Client: The target is an ArsR family transcriptional regulator.

Target sequence: MIVVPDKTMKLKYSIIGAGSRILKELDTPQTVSSLWEKVRHSDEVGTFDKYVLILDFLYALGLIEFKEGLLKKVNKNDKEGQMR

Starting minibinder: SSESRITILELLLSIVAVALELLSAVSSRLSLETRLEFGAMVGAKIRDIKKRFAGEEEISEEEAERTLREIKEALAEFLREKQ

The predicted pose of the binder on its target:
Amino acid sequence: MIVVPDKTMKLKYSIIGAGSRILKELDTPQTVSSLWEKVRHSDEVGTFDKYVLILDFLYALGLIEFKEGLLKKVNKNDKEGQMR
Amino acid sequence: SSESRITILELLLSIVAVALELLSAVSSRLSLETRLEFGAMVGAKIRDIKKRFAGEEEISEEEAERTLREIKEALAEFLREKQ
């Protein structure tokens, strides 16, 4: 059995990398639009479509939350923010 | 094999990757509103997965593949209807 590189694997790494960049730029609570303006020129994030899907991913992981119209990082001490 | 295990993290990452692959193939033919609706749908599917597998860190590879296939089909159908 020959192991063939999975094209989806490259995409998965790209999503992880862009997610890390988005988290770095989310240093203070801010709107989706404000954060987009900070990351839109990054080759890692690429497109608005990708940005939106990565936000879904980060939200699902419990790494960000949306509260009162603002995105914010989940504090490690916030026991309700953890997916695990 | 049925003994292989997939983390919920890997399942969620796979869902997002599949969603992006599907959307990228057709996004130039869709309105911004439709692309945002697709994003919301993906978010809803991911939330359903978190609820379905609450309390679990891993599931069987078979269950993960079935779940991913079901979600991919639902997402692809949405996109076909909007084109």

Consultant: All structures and binding changes here are computed predictions for each variant, not measurements.

Client: What happens with E10->G and L13->I in the binder's first helix?

Consultant: Predicted affinity is lower than for the starting design, which remains our reference. I13 touches the same target residues as the leucine: K12, I15, I16 and F57. Glycine, however, gives up the salt bridge to target K12, and binder V16 loses target L53. Both new residues also favor helices less, so either could contribute.

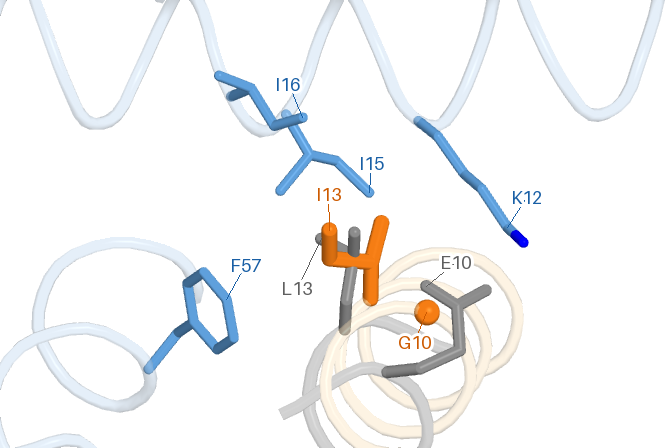
Binder mutations L13->I and E10->G, with old side chains in gray, new in orange, and target K12, I15, I16 and F57 in blue. Each close-up shows one of several predicted models, with close polar atoms joined by dashes; the description keeps to bonds found in a majority of the models.

Client: And R35->N with L36->F, in the second helix?

Consultant: That pair is predicted to destabilize the complex greatly. Binder R35 lies against target D49 and forms a salt bridge with it, whereas the short, neutral asparagine hardly reaches it. Binder position 36 switches from target F48 to V52, and other contacts shift. The lost charge pair is a plausible cause, though it isn't isolated.

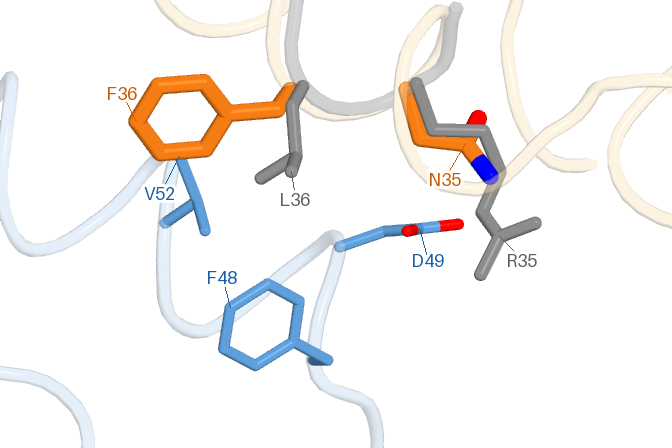
L36->F and R35->N beside target F48, D49 and V52.

Client: How about L13->P with V42->E?

Consultant: Predicted affinity falls sharply, and no reliable bound arrangement emerges. In the reference, binder L13 sits on a largely hydrophobic patch and V42 meets target L53. Proline probably disrupts the first helix, while glutamate would bring a charge against a nonpolar side chain.

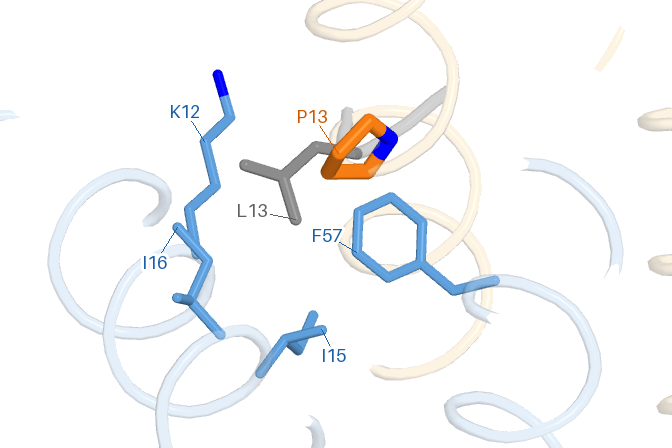
L13->P overlaid on the reference pose, with target K12, I15, I16 and F57.

Client: What about L13->K together with L36->F?

Consultant: Predicted binding is greatly reduced. The binder's placement is uncertain, so only the old contacts guide us. Lysine would put a positive charge near target I15, I16 and F57, and beside the like charge of K12. The binder's leucine against target F48 is replaced too, which may add to the cost.

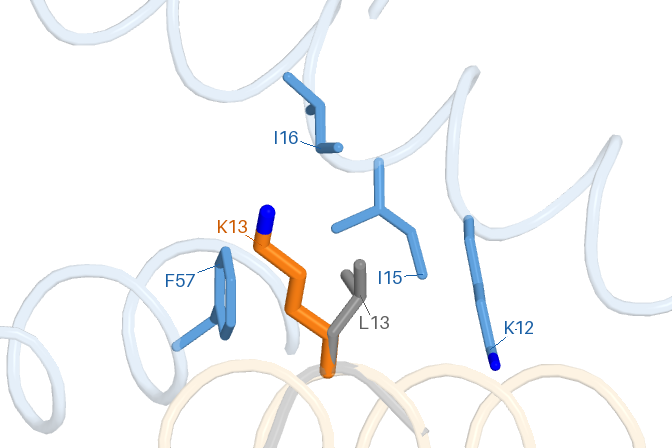
L13->K superimposed on the reference pose, near target K12, I15, I16 and F57.

Client: What do L9->W and V16->F do?

Consultant: They bring a large predicted loss, with no dependable docking. Binder L9 normally touches target F57 and L61, while V16 nestles among target I15, L53 and F57. Both mutations keep hydrophobic character, so size or shape is the likelier problem.

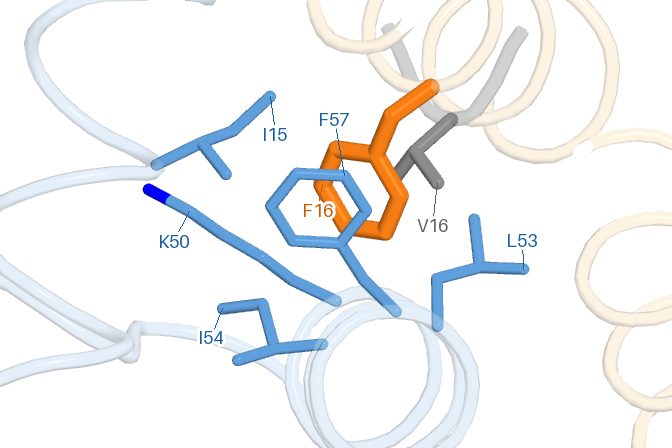
V16->F among target I15, K50, L53, I54 and F57.

Client: And E10->P with I46->Y?

Consultant: Predicted affinity is much lower, and the bound geometry is unresolved. Proline removes the charge that pairs with target K12 and may distort the helix. Tyrosine may be too large for the spot where binder I46 meets target D56 and A60.

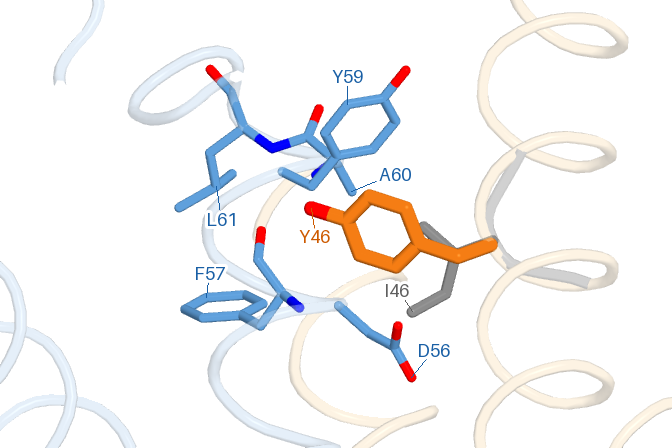
I46->Y laid over the reference pose, with target D56, F57, Y59, A60 and L61.

Client: How does L13->E with L32->F fare?

Consultant: Predicted binding is strongly reduced, without a trustworthy pose. Glutamate might seem a partner for target K12, but binder L13 also covers target I15, I16 and F57, where burying a charge is probably costly. The effect of changing binder L32, which touches target F48, can't be separated out.

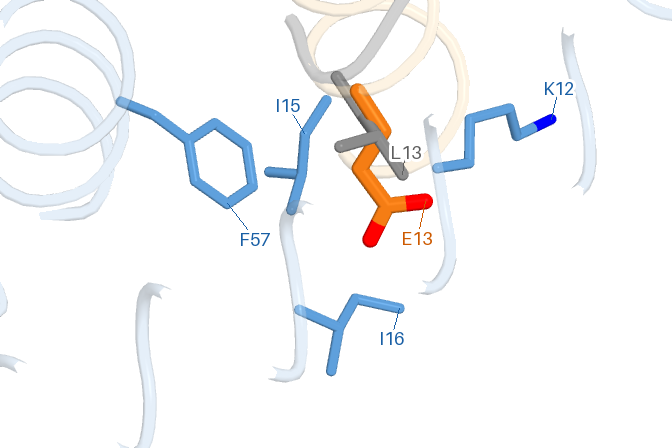
L13->E facing target K12, I15, I16 and F57.

Client: What about A19->W and E21->F?

Consultant: These are predicted to destabilize the complex severely. Binder A19 only grazes target L53, and E21 just brushes target T8 and L11. Large rings might crowd these margins, but the variant can't be placed reliably enough to tell.

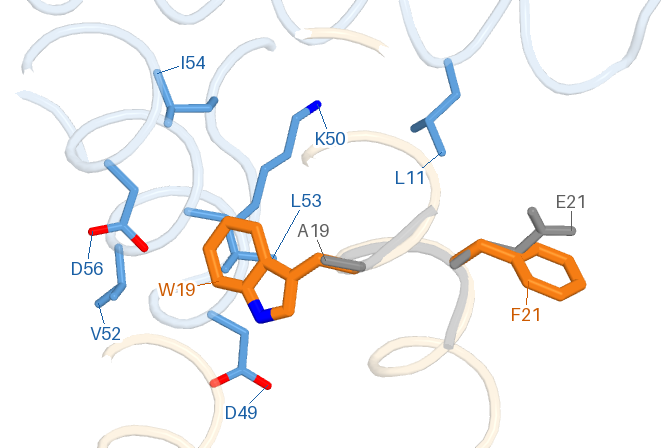
A19->W and E21->F overlaid on the reference pose, with target residues including L11, K50 and L53.

Client: And L12->M with L36->Q?

Consultant: The predicted loss is large, and the binding mode is unclear. These two binder leucines rest against target rings, L12 on F57 and L36 on F48. Flexible methionine and polar glutamine may fit less snugly, though the old contacts don't fully explain so large a change.

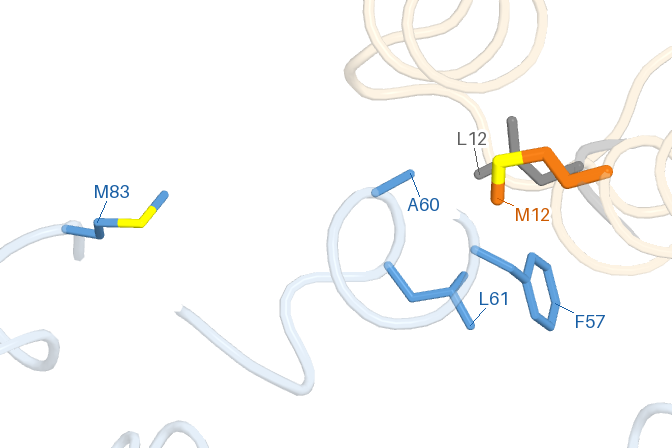
L12->M near target F57, A60, L61 and M83.

Client: What if the second helix takes L36->Y and R47->V?

Consultant: Predicted binding is reduced. The tyrosine finds no lasting partner, so the leucine's contact with target F48 goes unreplaced. Valine still touches target Y59, as the arginine does, and binder E21 settles against target L11. Losing F48 is the most visible cost, but the short, branched valine may share responsibility.

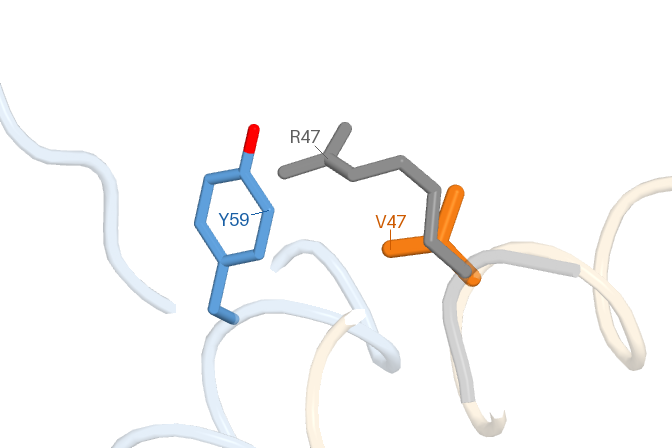
R47->V next to target Y59.

Client: What comes of L12->R with L36->I?

Consultant: Predicted affinity falls steeply, with no settled placement. Arginine would set a charge where binder L12 offers target F57 a nonpolar surface. Isoleucine looks milder, but its different branching could alter the fit against target F48.

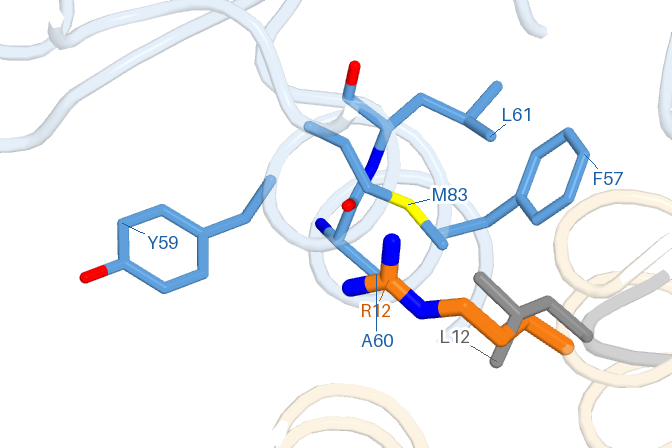
L12->R placed on the reference pose, with target F57, Y59, A60, L61 and M83.

Client: How about two glutamines in the first helix, E10->Q and L20->Q?

Consultant: There is a large predicted loss, and the binder's position is uncertain. Neutral Q10 cannot form the salt bridge with target K12, and Q20 puts a polar group where leucine meets target L11, K50 and L53. Those old contacts don't establish which mutation matters more, or why the effect is so big.

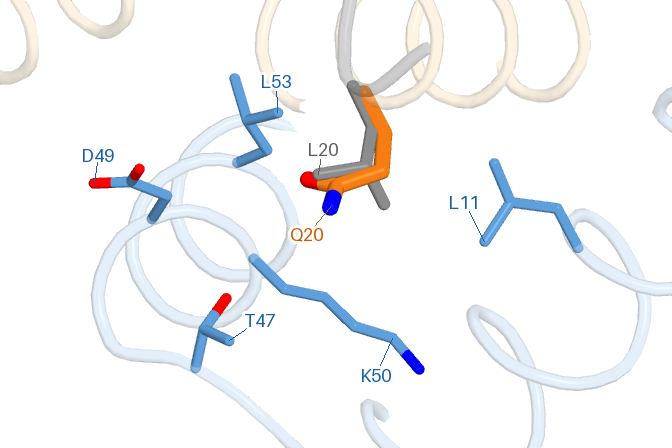
L20->Q alongside target L11, T47, D49, K50 and L53.

Client: And L32->Q with R47->L?

Consultant: Predicted affinity rises, and this variant becomes the reference, with both mutations carried forward. Binder L47 keeps the contact with target Y59 and adds A60, plausibly because leucine suits an aromatic ring and a methyl group better than a charged arginine does. Q32 gives up target F48, so that contact appears dispensable here. The added packing is a reasonable explanation, but neither mutation is seen alone.

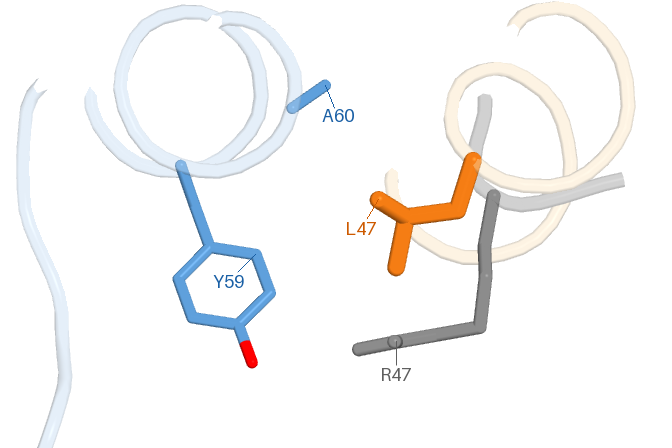
R47->L beside target Y59 and A60.

Client: What do V16->L and L47->V do to that reference?

Consultant: They are predicted to destabilize the complex greatly. Binder L16 touches the same target residues as the valine, I15, L53 and F57, though its extra bulk may be awkward there, as phenylalanine's may be. The shorter V47 holds on to neither target Y59 nor A60. Side chain length seems to matter even when the chemistry stays hydrophobic.

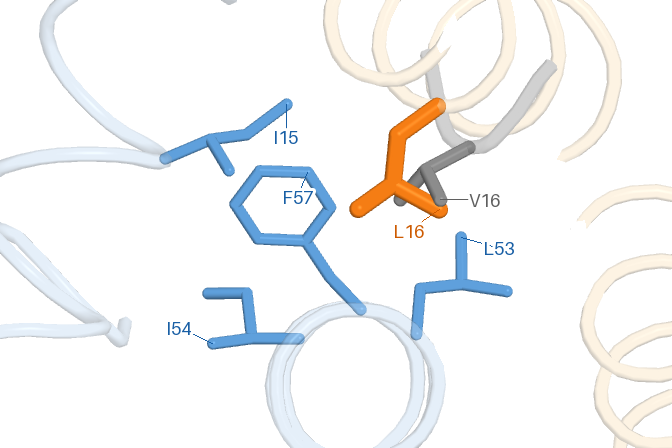
V16->L among target I15, L53, I54 and F57.

Client: How does L12->K with R35->K fare?

Consultant: Predicted affinity is much lower. Binder K35 preserves the salt bridge to target D49 but not arginine's broader packing against it. The binder's new K12 only skims target F57 and L61, while binder L9 loses both of those and V16 loses target L53. New contacts elsewhere, including a hydrogen bond from binder S27 to target D49, apparently don't compensate. A charge beside F57 may be loosening the hydrophobic cluster.

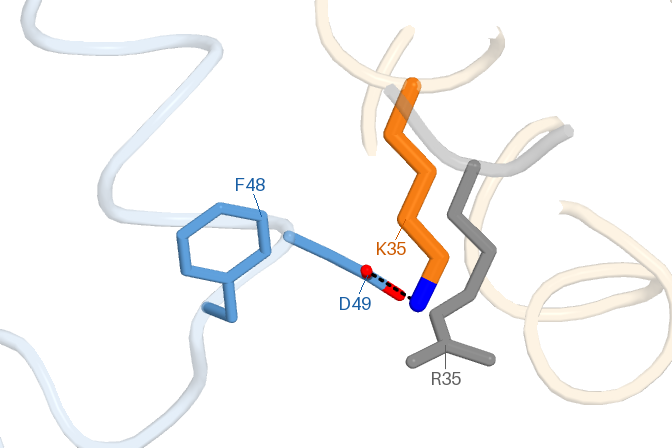
R35->K near target F48 and D49.

Client: What about L9->F and I46->L?

Consultant: The predicted gain is large, and both mutations join the reference. The partners stay the same: binder F9 lies against target F57 and L61, and L46 against target D56 and A60, so the contacts alone don't explain it. Phenylalanine may cover its aromatic neighbor more fully, and leucine generally suits a helix better than isoleucine. Either or both could be responsible.

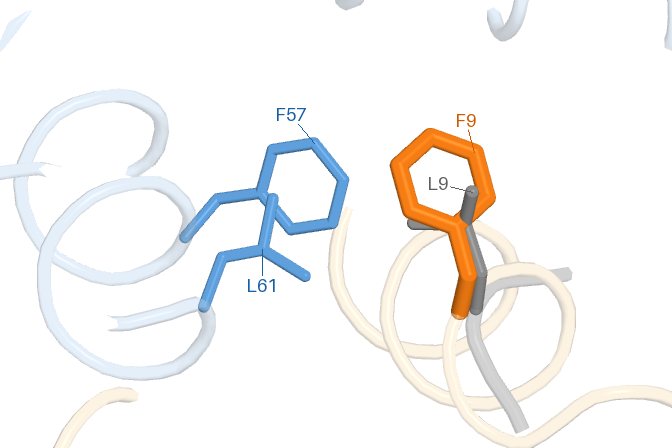
L9->F facing target F57 and L61.

Client: And L20->Q with K50->T?

Consultant: Predicted binding is essentially unchanged, so the reference stays as it is. Binder Q20 retains target L11 and K50 but loses L53. Binder T50 still touches target A60, without the lysine's hydrogen bond to its backbone. Neither lost contact seems essential here. The earlier loss involving L20->Q may therefore reflect E10->Q, the combination, or a less forgiving background.

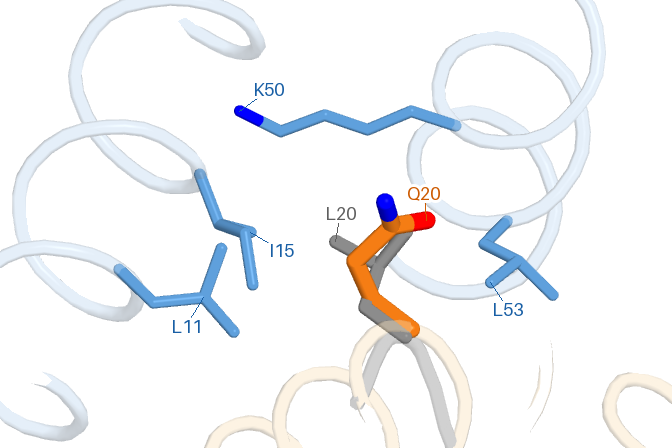
L20->Q with target L11, I15, K50 and L53.

Client: Which design is best overall?

Consultant: The one carrying L9->F, L32->Q, I46->L and R47->L. Its predicted affinity is far higher than the starting design's, and its interface is modelled with confidence.

Final minibinder: SSESRITIFELLLSIVAVALELLSAVSSRLSQETRLEFGAMVGAKLLDIKKRFAGEEEISEEEAERTLREIKEALAEFLREKQ

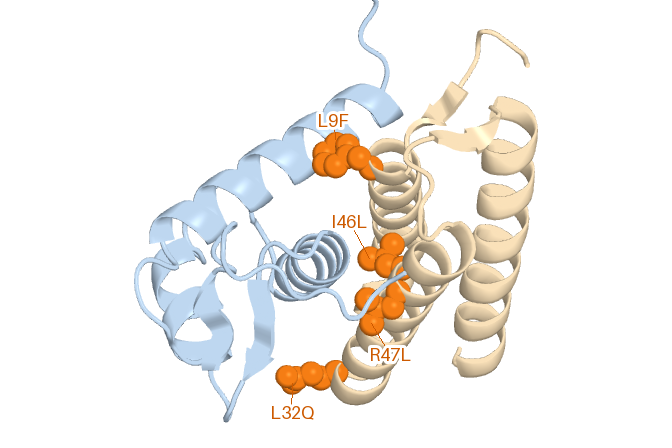
The whole final complex, with the target in pale blue, the binder in pale orange, and side chains that differ from the start as orange spheres.

Client: So what does this target want from a binder?

Consultant: The predictions favor well-sized hydrophobic side chains along two helices. On the first, binder F9, L12, L13 and V16 surround target F57 and reach I15, I16, L53 and L61. On the second, binder V42 meets target L53, while L46 and L47 cover target D56, Y59 and A60.

Among polar contacts, they favor keeping binder R35 paired with target D49. Binder positions 20, 32 and 50 can accept polar replacements in some combinations. Every variant changing binder E10 or L36 shows a predicted loss, but each has a second mutation, and neither residue makes a steady contact in the final complex, so their roles remain uncertain.

The predictions argue against charges at binder positions 12, 13 and 42, prolines within the helices, extra bulk at 16, valine at 47, and large rings at 19, 21 or 46. All of these are inferences from paired mutations.